Designing a Minibinder for DNA Polymerase Beta Subunit

The surface our binder covers is a mixed one: a helix with aromatic and aliphatic side chains, neighboring strands with acidic groups, and a short helical stretch beyond them. It belongs to a DNA polymerase beta subunit from Desulfobacterales, possibly a single domain of that protein. All structures and outcomes here are computed predictions, untested by experiment.

Target sequence: MNISQKNLATYRETARKKENAAKEQIQYRYKKAWKTAYNLSKILKEEFHVTETFVFGSLGYLRPELFHMHSDIDIAVRGLDHKKYYSAVARLMDCDFEVDLIMMDFASNKLRQRIEKEGILL

Starting binder: SELEEIVDELLELQKEAERSPGNSRLARLIKKIASNLVKQAENTDNPEALEIILRFAKKAIREFRKELGLPDDFDDDDDD

Predicted starting complex, target first:
């Protein structure tokens, strides 16, 4: 086996290990993101009295490969007092994920319909 | 635009908060509010909803100014 063949085999094995590690990292982060989203929904319902909480965006597709290392948790709610929006954002900020909070009442009809159809109600 | 002016003020308040290590959480919150404001405003399709979103942003700016010890720039259009 010449040096070129050994170098090529080394590159292939390194690429496979990186791919496997990335897949495992995505699965771990995906599971952690869902646990976090559930806990944030509980906070929103208990402390801010929201009536409905949806997860949407990349996490809501239910496909771990679409939830990347820097993906946000996208949450939409009904029943949040508008005057408490800033307080709710502050409360949800204390976790390992970037969280976006959308009030359904202010979302476009298109986005609202998409969230209701494709989002996951918690 | 009014959205651009509000976002510019939020970013300036973020910089003011960053000048003191004791305000690092406040700086993060201001940055997050600005980001969410832009996202919410870009995803609304009517002027009335946008007006309400901007009114809440102005309210948040007043609260952030109070926390930073800055002058209050009162707007009488604020609602309960």
């Amino acid at each position: 086996m010449n040096i070129s063949q050994k170098n090529l085999a080394t590159y292939r094995e390194t690429a496979r290990k990186k791919e496997n590690a990335a897949k495992e990292q995505i699965q771990y982060r995906y599971k952690k993101a869902w646990k976090t989203a559930y806990n944030l929904s509980k906070i929103l319902k208990e402390e801010f009295h929201v009536t409905e909480t949806f997860v949407f965006g990349s996490l809501g597709y239910l496909r771990p490969e679409l939830f990347h290392m820097h993906s946000d948790i996208d949450i939409a709610v009904r029943g949040l007092d508008h005057k408490k929006y800033y307080s709710a954002v502050a409360r949800l900020m204390d976790c390992d994920f970037e969280v976006d909070l959308i009030m359904m009442d202010f979302a476009s009809n298109k986005l609202r319909q998409r969230i209701e159809k494709e989002g996951i109600l918690l | 635009s009014e959205l651009e002016e509000i976002v510019d003020e939020l970013l300036e308040l973020q910089k003011e908060a960053e000048r003191s290590p004791g305000n690092s959480r406040l700086a993060r919150l201001i940055k997050k509010i600005a980001s969410n404001l832009v996202k919410q405003a870009e995803n609304t399709d009517n002027p009335e909803a946008l007006e309400i979103i901007l009114r809440f942003a102005k309210k948040a700016i007043r609260e952030f100014r109070k926390e930073l010890g800055l002058p209050d720039d009162f707007d009488d259009d604020d609602d309960d």

The 80-residue binder lays helix 2 across target Y86, V89, A90 and M93 and reaches the acidic D74, E98 and D100, while helix 3 meets target F106. Mutations are always in the binder. Each mutant is built on, and compared with, the current lead, which is initially the starting design.

1. Here is the takeaway for N to L at position 36: predicted binding improves. In helix 2, the asparagine only grazes the target around V89 and D100, whereas leucine rests against both. A nonpolar side chain probably suits this partly greasy spot better than an amide with no hydrogen-bond partner. This mutant becomes the current lead.

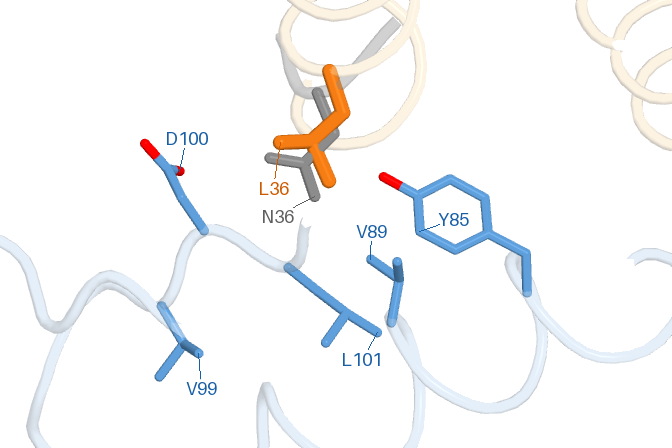
N to L at position 36 near target Y85, V89 and D100, with the old side chain gray, the new one orange and target residues blue. Dashes in these pictures mark polar contacts in a single prediction; the discussion ignores those that don't recur across predictions.

2. I to K at position 33 with I to L at 53 greatly weakens modelled binding. The isoleucines had covered target Y86 and V89 (from 33) and F106 (from 53). The mutant cannot be placed reliably, so we have no new contacts to read. A charge on a hydrophobic patch is a plausible cause, and both mutations are dropped.

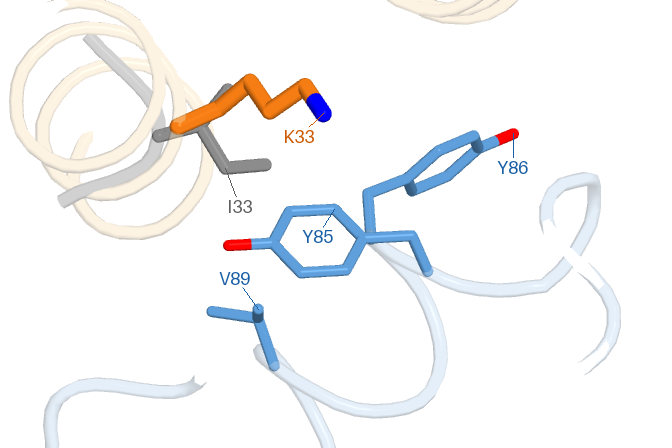
I to K at position 33, near target Y85, Y86 and V89.

3. The mutant with N to D at position 43 and I to L at 53 is compared with the current lead, and its predicted binding is far better. Ending helix 2, D43 hydrogen-bonds to both the side chain and backbone of target S108, as a carboxylate is well suited to do. In helix 3, L53 keeps target F106 and adds Y85 and a backbone hydrogen bond to Y86. Both are carried forward, although this comparison cannot divide the credit.

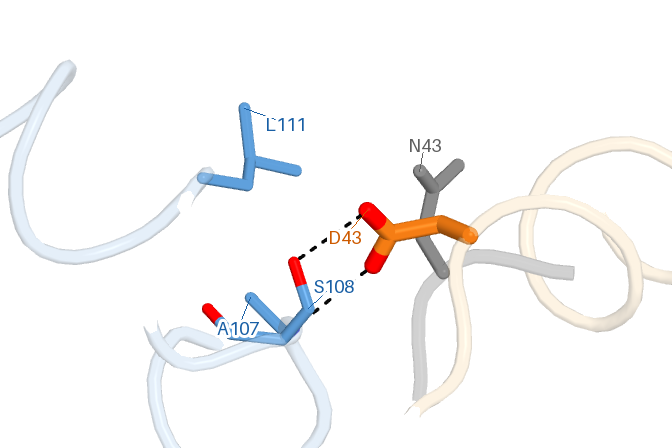
N to D at position 43, near target A107, S108 and L111.

4. With I to T at position 33, Q to M at 40 and D to Q at 72, computed affinity appears lower. T33 still meets target Y86, and binder position 72 has no lasting contact either way. M40 trades a hydrogen bond to target Y85 for nonpolar contact with Y85, M103 and F106, while binder L53 loses its hold on Y85 and Y86. The trade may be unfavorable, and none of these is kept.

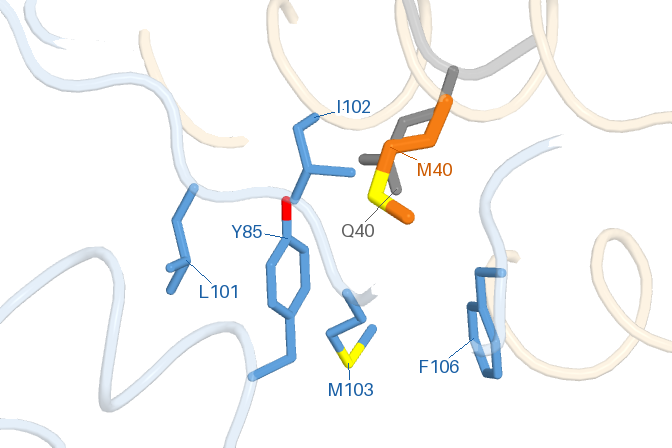
Q to M at position 40, near target Y85, M103 and F106.

5. For L to A at position 29 with I to T at 33, predicted binding deteriorates sharply. Alanine retains target M93 but no longer reaches A90, and threonine offers Y86 a smaller, more polar surface. Together they probably thin the hydrophobic face of helix 2. The current lead stands.

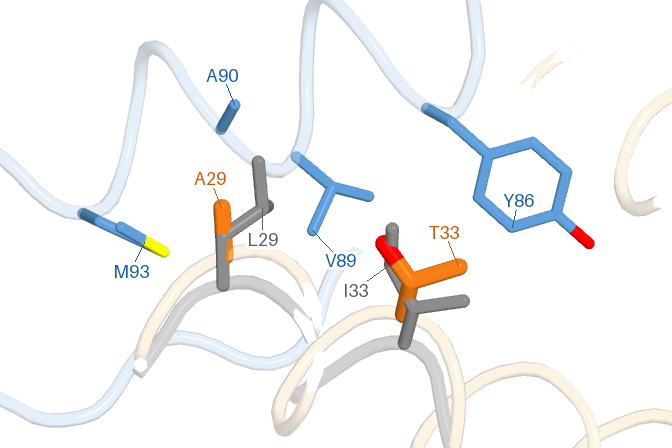
L to A at position 29 and I to T at 33, near target Y86, V89, A90 and M93.

6. I to K at position 30 leaves modelled binding about as it is. The isoleucine makes no stable target contact. Lysine leans on target Y86, but binder L53 lets go of Y85 and Y86, so gains and losses may cancel. The mutation is not adopted.

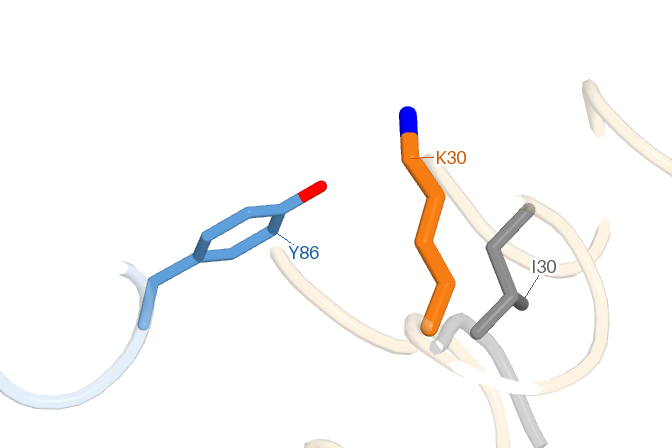
I to K at position 30, beside target Y86.

7. Combining R to D at position 28, K to R at 32 and D to N at 45 gives binding that is predicted to be far worse. D28 loses arginine's hydrogen bond to the backbone of target M93. R32 keeps the salt bridges to target E98 and D100 but loses the bond to the V99 backbone, and loop residue N45 no longer bonds to the backbone of target N109. These losses may add up, and we keep the current lead.

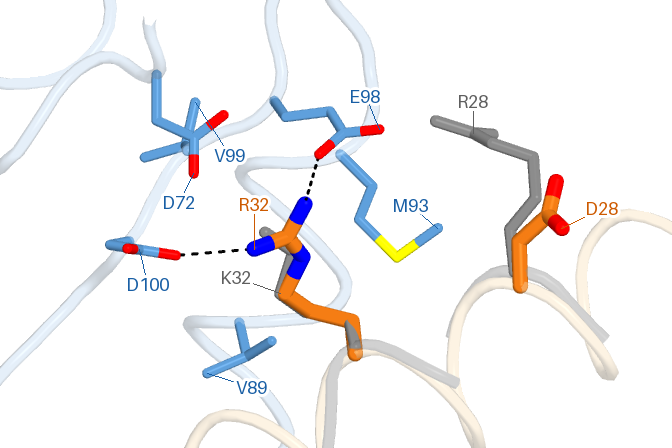
K to R at position 32 and R to D at 28, near target M93, E98, V99 and D100.

8. With L to A at position 29 alone, expected affinity is lower. Again contact with target A90 disappears while M93 remains, suggesting that leucine's length is needed to span both. The drop is smaller than in mutant 5, which implies that T33 added to the cost there. L29 stays.

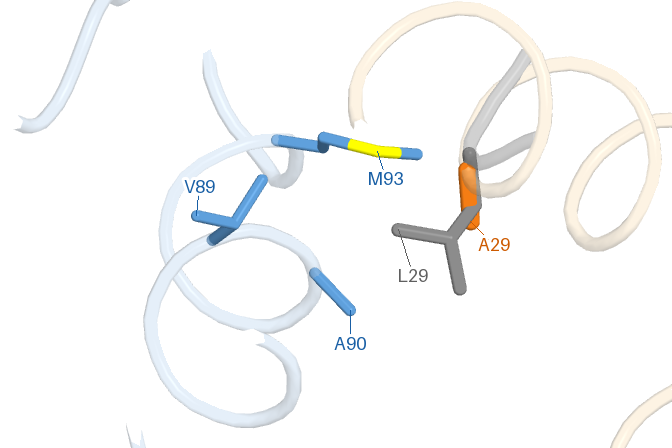
L to A at position 29, near target V89, A90 and M93.

9. The takeaway for K to R at position 39, A to L at 49 and I to V at 52 is that predicted binding improves. K39 forms salt bridges with target D72 and D100, while R39 pairs with D74 and D100. Positions 49 and 52 touch target F106 before and after, and the larger leucine may cover that ring more fully. No single mutation can claim the gain, and all three enter the current lead.

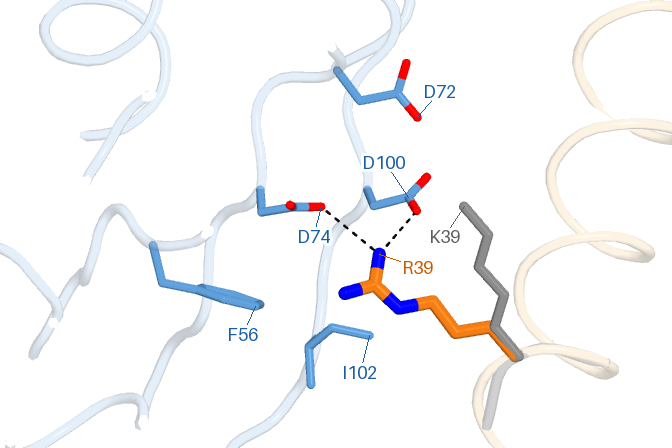
K to R at position 39, near target D72, D74 and D100.

10. L to I at position 53 weakens modelled binding. Isoleucine retains target F106 but gives up Y85 and the backbone hydrogen bond to Y86. The two side chains are isomers, so shape is the likely reason: isoleucine branches closer to the backbone. This reversal supports a role for L53 in mutant 3, and leucine stays.

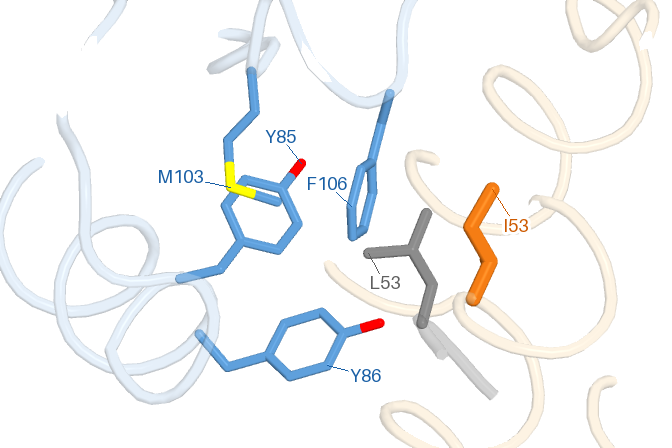
L to I at position 53, near target Y85, Y86 and F106.

11. Set against the current lead, L to I at position 53, F to Y at 56 and A to R at 57 give far worse predicted binding. I53 sheds the same contacts as before. Y56 keeps target H82 and K83 but loses Y86, and R57 moves from Y86 to Y85. Helix 3 may be loosening its grip on Y86, and all three are discarded.

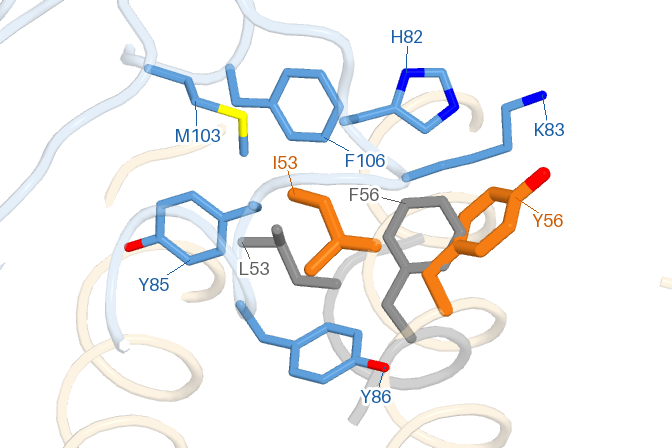
F to Y at position 56 and L to I at 53, near target H82, K83, Y85, Y86 and F106.

12. With K to R at position 32 alone, computed affinity seems lower. The salt bridges to target E98 and D100 survive, but the hydrogen bond to the V99 backbone does not. Charge is evidently not enough, and lysine's compact amino group probably fits this site better. K32 stays.

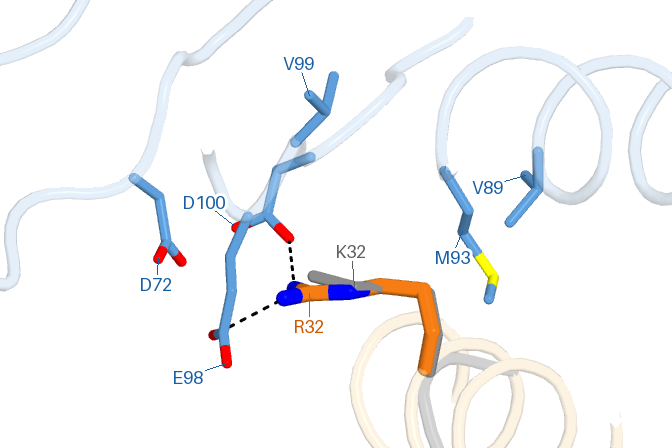
K to R at position 32, near target E98, V99 and D100.

13. For L to V at position 36, L to K at 37 and A to V at 57, predicted binding deteriorates greatly. The shorter V36 loses target V89, K37 settles against Y85, and V57 leaves Y86. Binder Q40 also loses its hydrogen bond to Y85. Losing V89 fits our reading of mutant 1, though blame cannot be assigned here. None is retained.

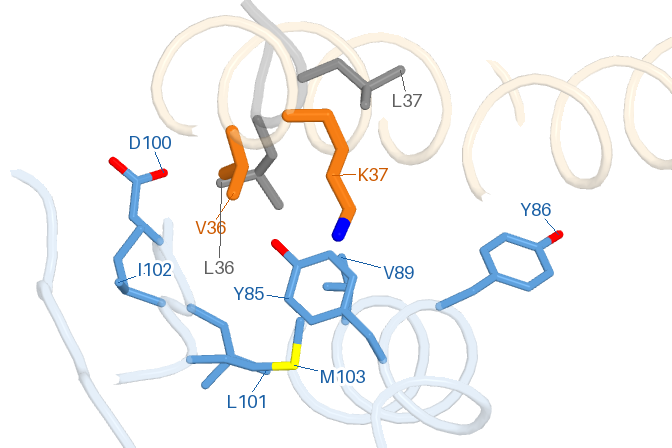
L to V at position 36 and L to K at 37, near target Y85, Y86, V89 and D100.

14. F to N at position 56 leaves modelled binding essentially unchanged. Phenylalanine lies against target H82, K83 and Y86, whereas asparagine hydrogen-bonds to the side chain and backbone of H82. These bonds may compensate for the missing ring and for the Y85 and Y86 contacts that binder L53 loses. The current lead keeps F56.

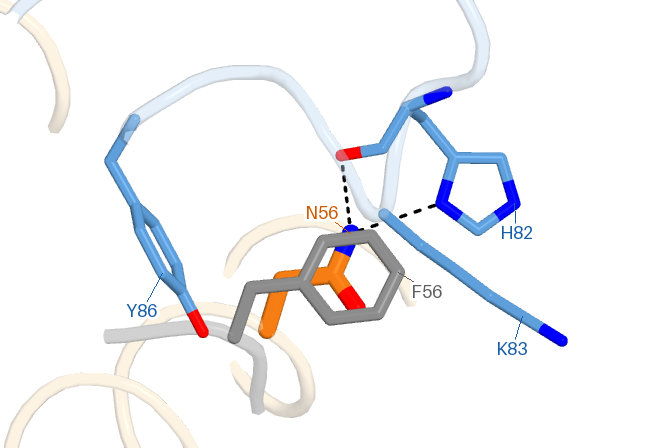
F to N at position 56, near target H82, K83 and Y86.

15. The mutant with K to Y at position 32 and I to L at 33 is predicted to bind far worse. Tyrosine keeps the bond to the target V99 backbone and touches V89 and M93, but it cannot form salt bridges with E98 and D100. L33 holds Y86 and adds V89. The added nonpolar contact apparently fails to repay the lost charge pairing, and both mutations are dropped.

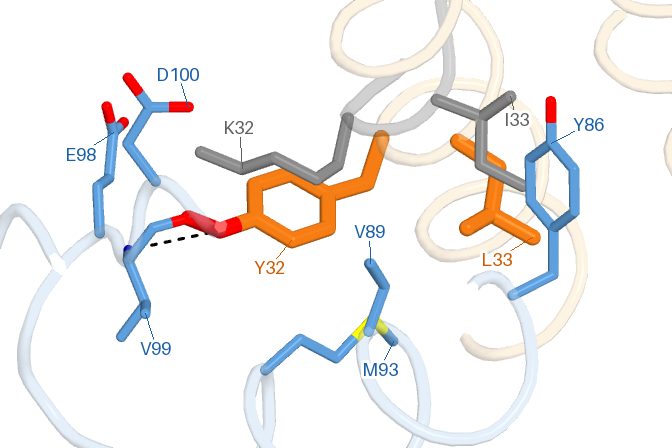
K to Y at position 32 and I to L at 33, near target Y86, V89, E98 and D100.

16. With R to K at position 39 and F to L at 56, expected affinity is about the same. K39 keeps target D100 but loses D74, while L56 meets H82, K83 and Y86 just as phenylalanine does. Neither the arginine nor the ring seems essential. The current lead is unchanged.

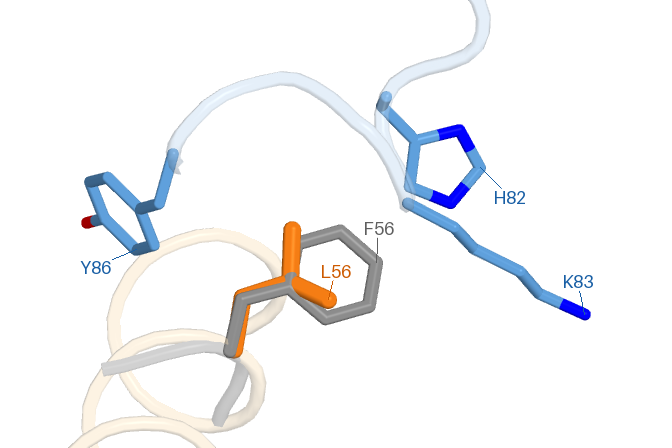
F to L at position 56, near target H82, K83 and Y86.

17. For L to A at position 29, L to F at 37 and D to P at 45, predicted binding deteriorates sharply. A29 again loses target A90, and F37 finds no lasting partner. P45 touches target F106 but gives up S108 and the bond to the N109 backbone, while binder D43 loses its bond to the S108 side chain. Disturbing this polar cluster probably compounds the cost of A29. None is kept.

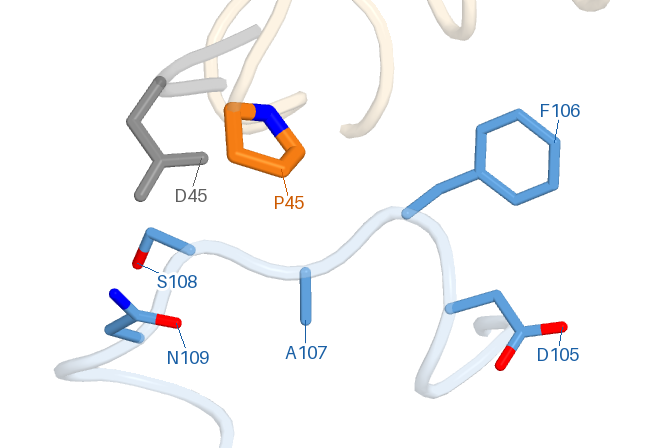
D to P at position 45, near target F106, S108 and N109.

The best design overall is mutant 9, with L36, R39, D43, L49, V52 and L53 replacing the starting residues. Its interface is modelled with confidence, and its predicted binding is far better than that of the starting design.

Final binder: SELEEIVDELLELQKEAERSPGNSRLARLIKKIASLLVRQAEDTDNPELLEVLLRFAKKAIREFRKELGLPDDFDDDDDD

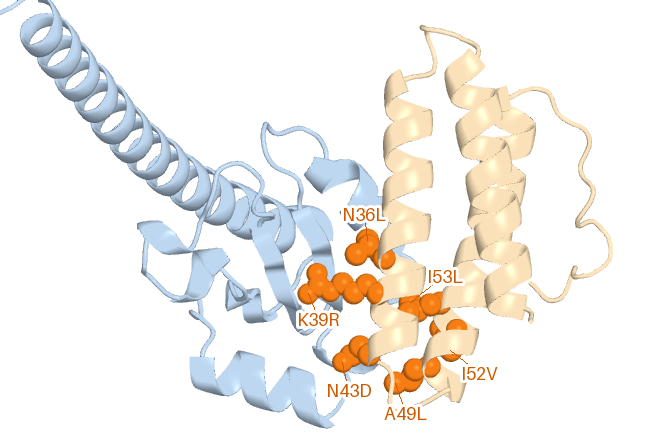
The final complex, with the target pale blue, the binder pale orange and side chains that differ from the start as orange spheres.

What does this target want? The predictions favor leucine at binder positions 29, 36 and 53, covering target A90 and M93, V89, and Y85 and F106, respectively. They also favor lysine at binder position 32, which pairs with target E98 and D100 while bonding to the V99 backbone. Each of these preferences rests on a single-mutation comparison.

With less certainty, because the evidence comes from combined mutations, they favor binder I33 against target Y86, Q40 beside Y85, aspartates at 43 and 45 beside S108 and N109, and nonpolar side chains at 49 and 52 around F106. Binder position 39 appears to accept either lysine or arginine, and positions 30 and 56 show some tolerance. The changes to avoid, on these predictions, are shortening the nonpolar side chains at 29, 33 and 36, putting a charge at 33, using isoleucine at 53, and replacing K32, even with arginine.